The site on this Pseudovibrio regulator posed a mixed chemical problem. A helix bearing both greasy and charged side chains lay beside a strand with backbone groups available for hydrogen bonding, all within a strongly acidic protein. The binder, a nanobody of 116 residues, had to accommodate these features together. Every structure and binding outcome described here came from computation, and none was measured.

Target sequence: MTQENERKLSDLIDNGEEPIVYVIVGRGWEEDEGEAEDAIPFNIILTAVDDDSAIRRSLEALGEQGYASAELDQIGLVTEEPDEPTLADAYRDALAGNVAIISFKEG

Starting nanobody: EVKLVESGGGLVQPGGSLRLSCAASGSTSGFTVNGWYRQTPGKQRDLVADISIDGNTNYGDSVKGRFTISRDNTKNTVYLQMNSLKPEDTAVYYCYGMNSKLRVYWGQGTQVTVSS

In silico complex, binder last:
């Protein structure tokens, strides 16, 4: 049982919802003819109030990157800051309200 | 091959109306969510509206009450009825579709310009 969904009545929970840090793992295609080997893997770290909101924010951010299509392979929660420095930076950016996208392939 | 094609954009005076269409071509009957985003020059892309296969809708705050999203499952087409248009609604409008496997496709965009 999480204690925090009951007692986060402090400043952030006054609007009735507590932000959750999500990681979305997926792949994107920059071209219409997207073969499997052309996919660019990515991680998106962001905050949202539920899964649907996390997906919507992910789609907004991916659309701005210029992908023609994408696939969201996994949606998970991040409950504490990661140890790996790049992920830790992304986690902190997400808590500040930004959407962090980490792409794993450069053309 | 799935393709989304927007139509219905154009120039309209403030207070006017436009109806955007997003037709899906290709062999897909699997979209569980369809929707629209818009890109205002110099700004981030914003949610306008989306609709689930169950008929649930979601609207961005700035368009709520003025825009209506609907879906015709027999034509595989999504519509955005835009009423009481304002200059701040000027943007490129992109449709999208997402299937049950969370595969997302975006259209190429259609320009809407609201100007006197």
């Amino acid at each position: 049982m999480t204690q925090e969904n009951e007692r986060k009545l402090s400043d952030l929970i006054d609007n009735g919802e507590e932000p959750i840090v999500y990681v979305i793992v997926g792949r994107g295609w920059e071209e219409d003819e997207g073969e499997a080997e052309d996919a660019i893997p990515f991680n998106i770290i962001l905050t949202a109030v539920d899964d649907d909101s996390a997906i919507r924010r992910s789609l907004e951010a991916l659309g701005e990157q210029g992908y023609a299509s994408a696939e969201l392979d996994q949606i998970g929660l991040v409950t504490e800051e990661p140890d790996e420095p790049t992920l830790a930076d992304a986690y902190r950016d997400a808590l500040a309200g930004n959407v962090a996208i980490i792409s794993f392939k450069e053309g | 091959e799935v393709k989304l094609v927007e139509s219905g954009g154009g120039l309209v005076q403030p207070g006017g109306s436009l109806r955007l269409s997003c037709a899906a071509s290709g062999s897909t009957s699997g979209f569980t969510v369809n929707g629209w985003y818009r890109q205002t020059p110099g700004k981030q892309r914003d949610l306008v509206a989306d609709i689930s296969i169950d008929g649930n809708t979601n609207y961005g705050d700035s368009v709520k009450g003025r825009f209506t999203i609907s879906r015709d499952n027999t034509k595989n087409t999504v519509y955005l009825q835009m009423n009481s248009l304002k200059p701040e609604d000027t943007a490129v409008y992109y449709c999208y579709g997402m299937n049950s496997k969370l595969r997302v496709y975006w259209g190429q965009g259609t320009q809407v310009t609201v100007s006197s």

Residues were numbered sequentially along each chain, not by an antibody scheme. In the starting model, the nanobody's framework and CDR2 met the target helix from Arg56 to Glu64, while CDR3 and the adjoining Trp106 ran along the target strand from Ala68 to Leu72. Each candidate carried substitutions in the nanobody and was compared with the parent sequence, the best design at that point.

The first candidate, p.Asp50Gly, removed a CDR2 carboxylate that formed a salt bridge with target Arg56. Predicted affinity was far lower, and the model could not place the nanobody reliably. Glycine offered the arginine no countercharge, which suggested that the ion pair helped anchor the complex.

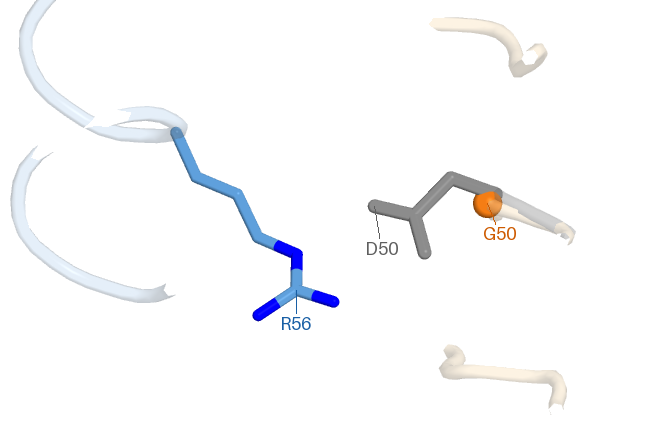
The p.Asp50Gly variant is laid onto the earlier pose beside Arg56, with the old side chain gray, the new one orange and target residues blue. These views use one predicted model apiece and draw its polar contacts as dashes; a bond that most other predictions lack is treated as absent in the text.

In CDR3, p.Tyr105Gln replaced a ring that rested against target Ser69. The predicted effect was positive, and this candidate became the parent sequence. Gln105 only grazed target Ala68 and Ser69, so added contact did not explain the gain. A flexible polar side chain may simply have suited this edge of the interface.

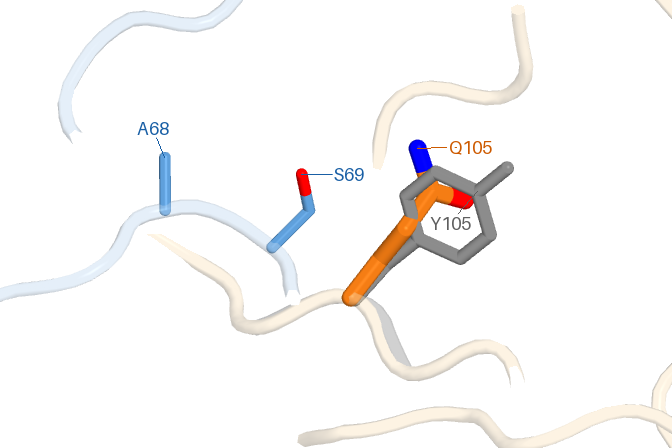
Substitution p.Tyr105Gln is shown with target Ala68 and Ser69.

Leu102, also in CDR3, touched target Leu72 and Ile75 and shared a backbone hydrogen bond with Leu72. With p.Leu102Tyr, predicted binding was essentially unchanged, and the parent sequence stayed. The tyrosine kept the hydrogen bond and lay against Ile55 and Leu72, apparently trading one hydrophobic fit for a comparable one.

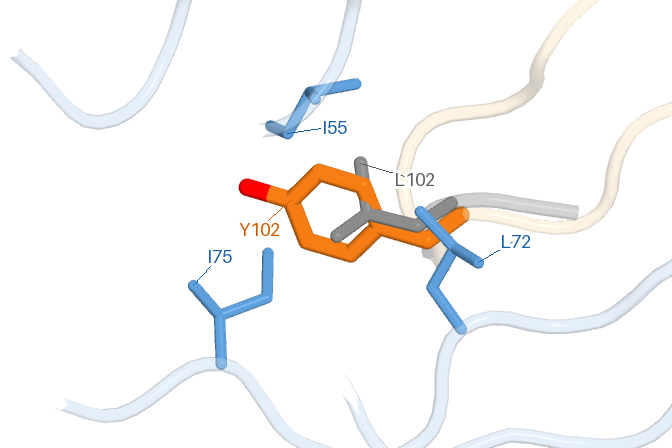
Substitution p.Leu102Tyr is shown with target Ile55, Leu72 and Ile75.

The candidate p.Leu102Gly stripped away the side chain that met target Leu72 and Ile75. It was predicted to weaken binding. The backbone hydrogen bond to Leu72 survived but the nonpolar contacts did not, implying that the side chain made a contribution of its own.

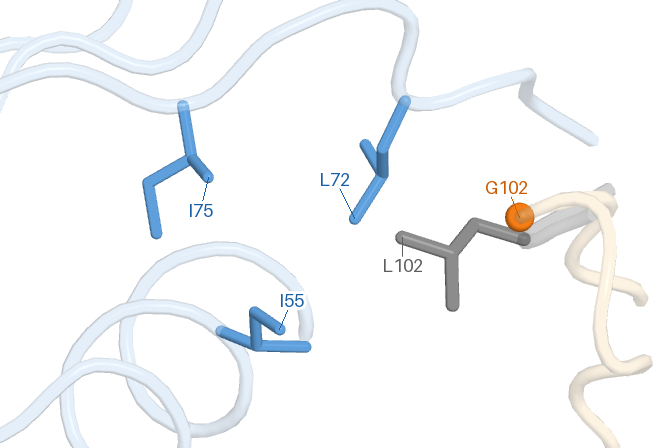
Target Ile55, Leu72 and Ile75 are drawn around p.Leu102Gly.

With p.Leu102Glu, a carboxylate took the place of the leucine beside those same target residues. By the model, this candidate was much less likely to bind, and no dependable arrangement of the complex emerged. Burying a charge against hydrocarbon is costly, and the target's nearby Glu71 may have added repulsion.

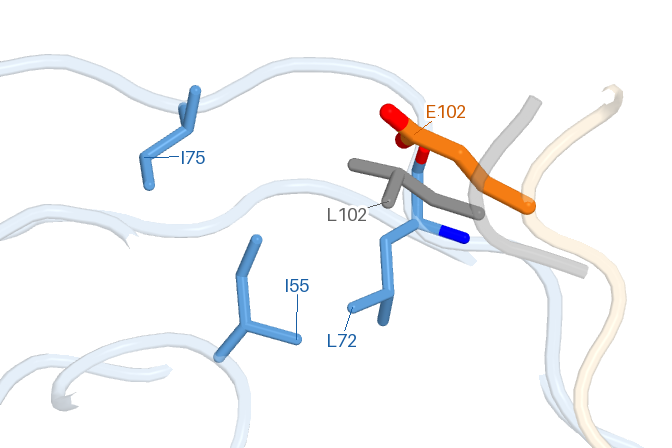
Substitution p.Leu102Glu appears with target Ile55, Leu72 and Ile75.

Val104 in CDR3 contacted Leu59 of the target helix while its backbone hydrogen-bonded to Ala70 of the target strand. The substitution p.Val104Leu was predicted to diminish binding sharply, leaving the complex without a well-defined geometry. Leucine is just one carbon larger, but it reaches farther and lacks the beta branch that favors an extended backbone. Either difference could have disturbed a close fit.

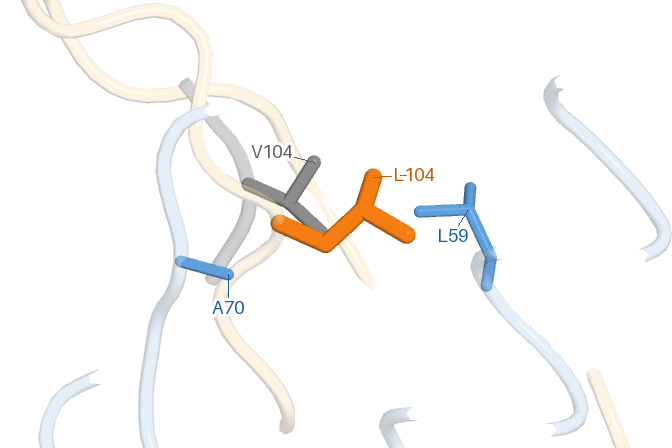
The p.Val104Leu variant is superimposed on the earlier pose, with target Leu59 and Ala70.

Back at position 102, p.Leu102Ala shortened the leucine that reached target Leu72 and Ile75 to a methyl group. Predicted affinity was lower. Alanine retained the backbone hydrogen bond and some contact with Leu72 but lost Ile75, and it probably covered too little of the hydrophobic patch.

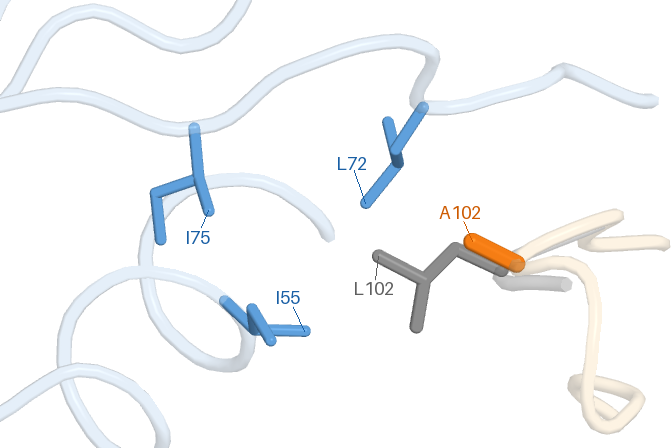
Substitution p.Leu102Ala is shown among target Ile55, Leu72 and Ile75.

The neighboring substitution p.Lys101Asn altered a CDR3 residue that only brushed target Glu71 and Leu72. Its predicted effect was neutral, and it was not retained. Asn101 was equally peripheral, although the nanobody's Leu102 lost touch with target Ile75. The lysine's charge seemed to have contributed little, despite the nearby glutamate.

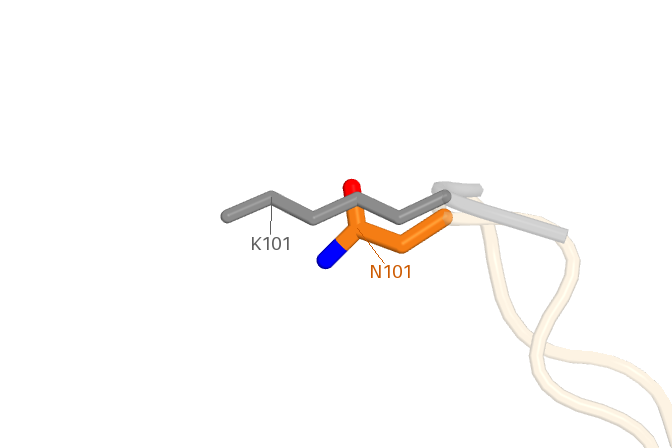
Substitution p.Lys101Asn is shown with no target residue close enough to draw.

In CDR2, p.Asn58Phe replaced an amide that lay against target Arg56. It was predicted to strengthen binding and joined Gln105 in the parent sequence. Phe58 met the same arginine. An aromatic face can engage a guanidinium group through a cation–π interaction, a plausible complement to the salt bridge from the nanobody's Asp50.

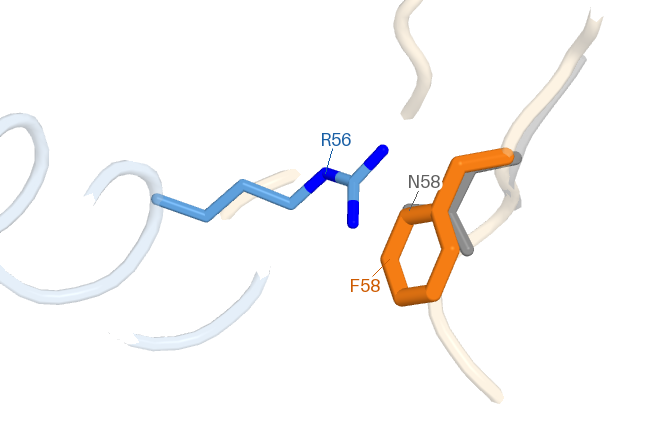
Substitution p.Asn58Phe is drawn beside target Arg56.

The candidate p.Phe58Ser exchanged that ring on target Arg56 for a small hydroxyl-bearing side chain. The predicted effect was strongly negative. Ser58 scarcely reached the arginine, and presumably lacked the surface that phenylalanine, and to a lesser degree asparagine, had presented to it.

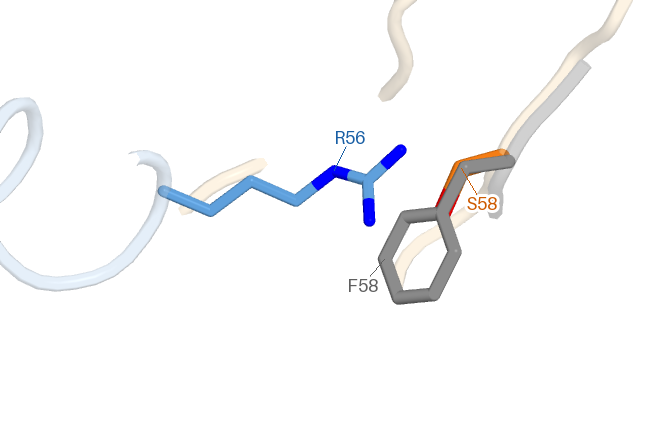
Substitution p.Phe58Ser is drawn beside target Arg56.

Next, p.Val104Trp put an indole in place of the valine that touched target Leu59 and bonded through its backbone to Ala70. Predicted affinity was much lower, and the model settled on no trustworthy complex. Taken with the leucine result, this suggested a space between helix and strand that was too tight for larger hydrophobic groups.

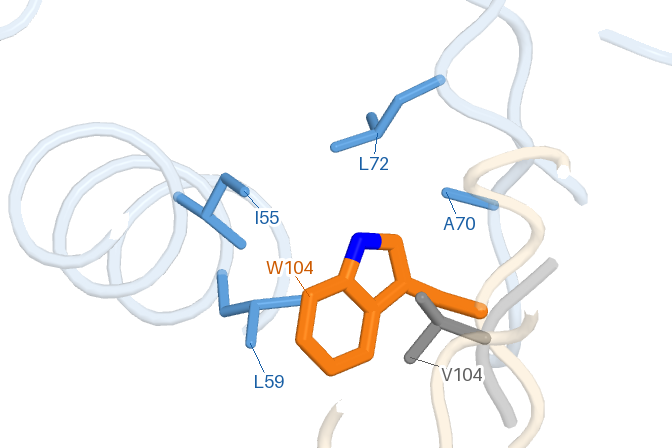
Target Ile55, Leu59, Ala70 and Leu72 surround p.Val104Trp.

The substitution p.Leu102Tyr was then revisited in the parent sequence containing Phe58, where the leucine touched target Ile55 as well as Leu72 and Ile75. Again the model indicated no appreciable change in binding, and leucine stayed. Tyrosine preserved the backbone hydrogen bond and the contacts with Ile55 and Leu72, its broad ring perhaps compensating for the loss of Ile75.

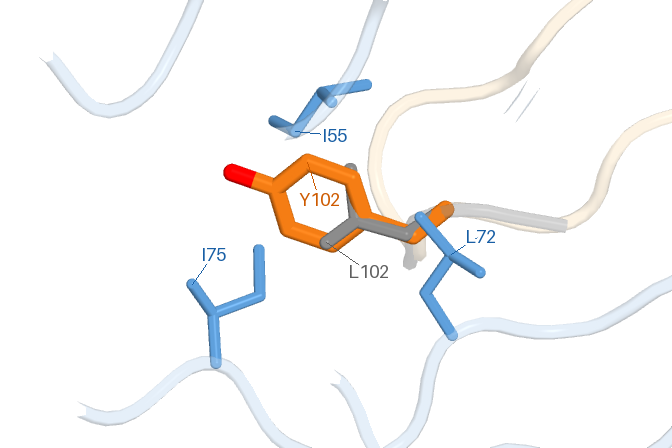
Substitution p.Leu102Tyr is shown in this background with target Ile55, Leu72 and Ile75.

Arg103 in CDR3 lay against target Trp29 and Glu71, forming a salt bridge with the latter. The substitution p.Arg103His left predicted affinity about level and was not adopted at this step. Histidine gave up those interactions and hydrogen-bonded to the backbone of target Ala70. Either the new bond offset the loss, or the ion pair had been worth little, as is common near solvent.

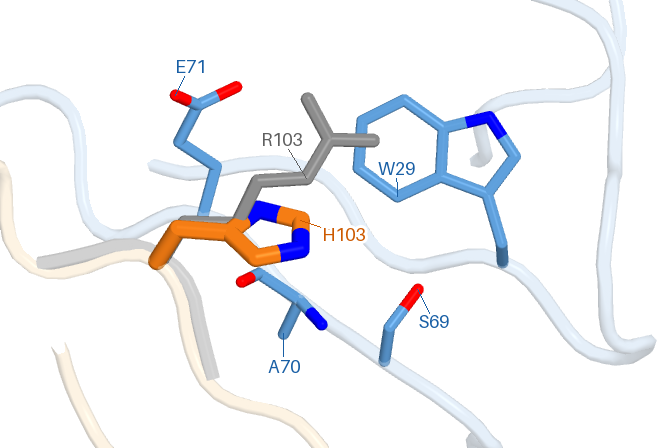
Substitution p.Arg103His appears with target Trp29, Ser69, Ala70 and Glu71.

A combined candidate, p.Tyr96Ala + p.Leu102Tyr + p.Arg103His, altered three CDR3 residues. Tyr96 had touched target Leu59, Leu102 had met Ile55, Leu72 and Ile75, and Arg103 had engaged Trp29 and Glu71. The combination was predicted to boost binding, and all three substitutions entered the parent sequence.

Ala96 made no lasting contact with the target, while Tyr102 and His103 interacted as they had when introduced singly. The nanobody's framework also lost hydrogen bonds from Tyr37 to the backbone of target Arg56 and from the Arg45 backbone to target Glu64. These contacts did not account for the improvement. Removing bulk at position 96 may have let the surfaces settle together, but that substitution was never examined alone, and the three may have cooperated.

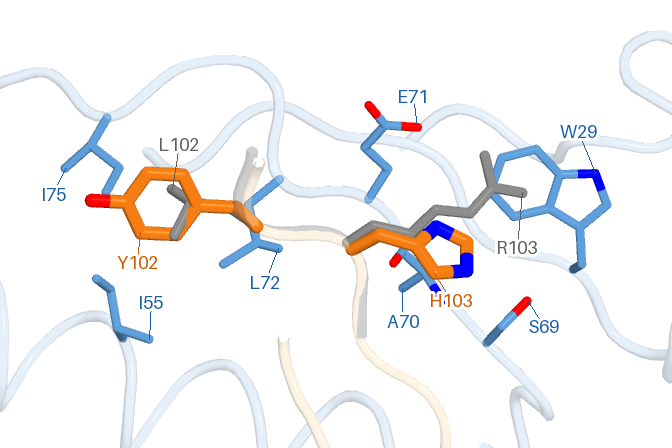
Substitutions p.Leu102Tyr + p.Arg103His are shown with target Trp29, Ile55, Ser69, Ala70, Glu71, Leu72 and Ile75.

In CDR1, p.Thr32Ser removed a methyl group from a residue with no persistent target contact. The candidate was far less likely to bind, by the model. Ser32 likewise stayed clear of the target, but the nanobody's His103 lost its hydrogen bond to target Ala70, and its Val104 gained contact with target Leu72. Threonine may have supported the conformation of CDR3 indirectly, although these shifts hardly explained so large a drop.

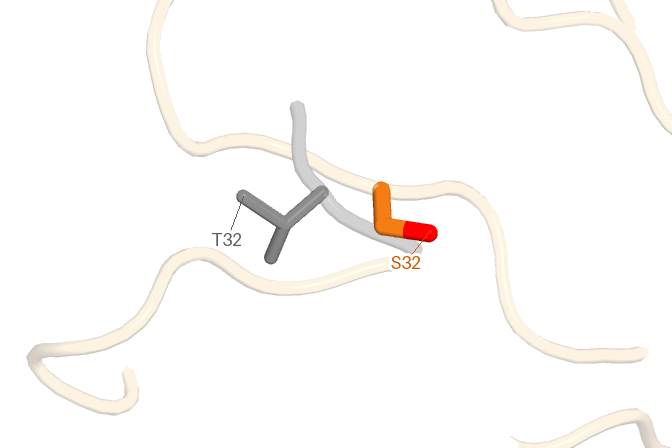
Substitution p.Thr32Ser is shown with no target residue near enough to draw.

The candidate p.His103Asn replaced the imidazole that hydrogen-bonded to the backbone of target Ala70. Predicted binding held roughly steady, and histidine was kept. Asn103 rested against target Glu71 without that bond. Arginine, histidine and asparagine had each served comparably, suggesting that this position accepted several polar solutions.

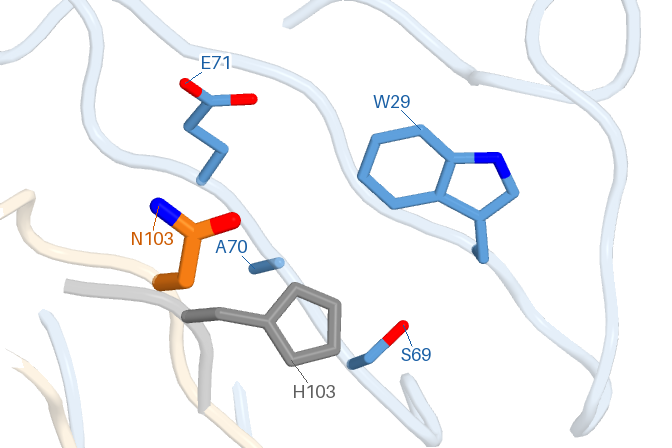
Target Trp29, Ser69, Ala70 and Glu71 are drawn around p.His103Asn.

With p.Tyr102Trp, the ring contacting target Ile55 and Leu72 grew larger. The predicted effect was negligible, so tyrosine remained. Tryptophan kept these contacts and the backbone hydrogen bond and also reached Ile75, while the nanobody's Val33 and Met98 came to touch target Met1. Once the hydrophobic patch was adequately covered, extra surface seemed to add little.

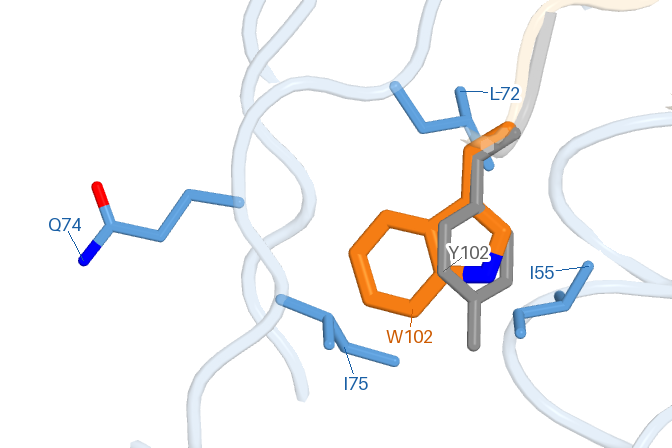
Substitution p.Tyr102Trp is shown with target Ile55, Leu72, Gln74 and Ile75.

At position 58, p.Phe58Leu swapped the aromatic ring on target Arg56 for a branched aliphatic group. It was predicted to weaken binding severely, and the nanobody's placement became uncertain. Hydrophobicity alone thus appeared insufficient. Phenylalanine and the original asparagine both offered flat groups able to lie against a guanidinium, which leucine and serine lacked.

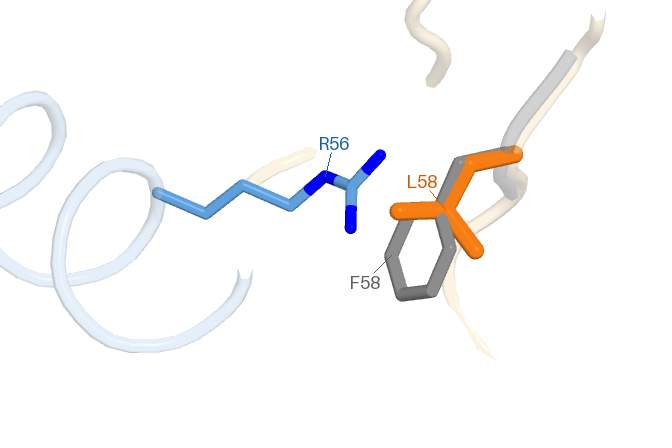
The p.Phe58Leu variant is overlaid on the earlier pose, with target Arg56.

The substitution p.Thr28Leu changed a CDR1 residue that had no regular contact with the target. Predicted affinity was higher, and the candidate became the parent sequence. Leu28 also stayed off the target, so the contacts offered no explanation. An influence on the loop's own conformation was possible but unproven.

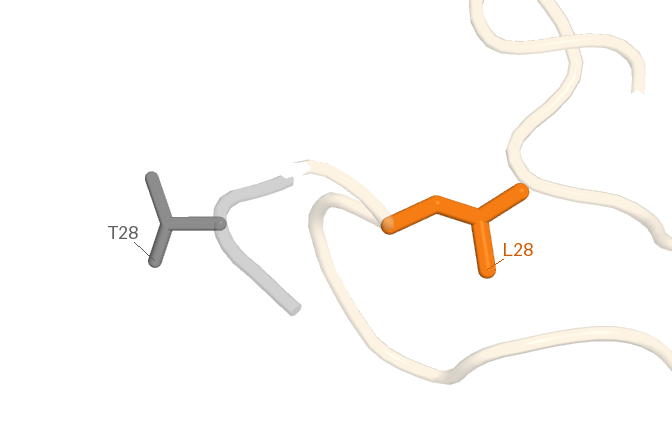
Substitution p.Thr28Leu is shown with the old binder laid onto the new pose and no target residue close enough to draw.

That candidate, p.Thr28Leu + p.Asn58Phe + p.Tyr96Ala + p.Leu102Tyr + p.Arg103His + p.Tyr105Gln relative to the start, was the best overall. It had a confidently modelled interface and was predicted to bind far better than the starting nanobody.

Final nanobody: EVKLVESGGGLVQPGGSLRLSCAASGSLSGFTVNGWYRQTPGKQRDLVADISIDGNTFYGDSVKGRFTISRDNTKNTVYLQMNSLKPEDTAVYYCAGMNSKYHVQWGQGTQVTVSS

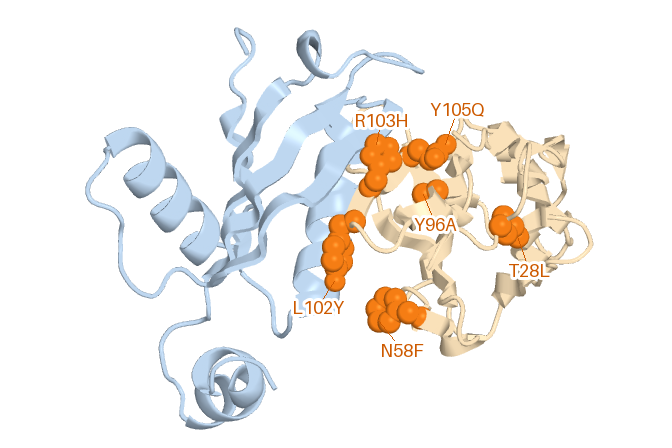
The whole final complex is shown with the target pale blue, the binder pale orange and side chains that differ from the start as orange spheres.

On the target helix, the predictions favored a nanobody that met Arg56 with both a carboxylate at position 50 and a flat, preferably aromatic side chain at 58. Along the target strand, they favored backbone pairing of nanobody residues 102, 104 and 106 with Leu72, Ala70 and Ala68, respectively. Position 102 called for a sizable hydrophobic group, whether leucine, tyrosine or tryptophan, against target Ile55 and Leu72, whereas position 104 called for compact valine against target Leu59. The nanobody's Trp106 spanned helix and strand, and its Tyr37, Gln44, Arg45 and Leu47 lined the helix, although none of these was varied.

Positions 101 and 103 tolerated polar alternatives. The model preferred glutamine to tyrosine at 105 and leucine to threonine at 28, and alanine at 96 was supported only in combination. The changes to avoid, according to the predictions, were loss of the acid at 50, serine or leucine at 58, a tiny or acidic residue at 102, added bulk at 104, and serine in place of Thr32, even though that residue lay off the interface.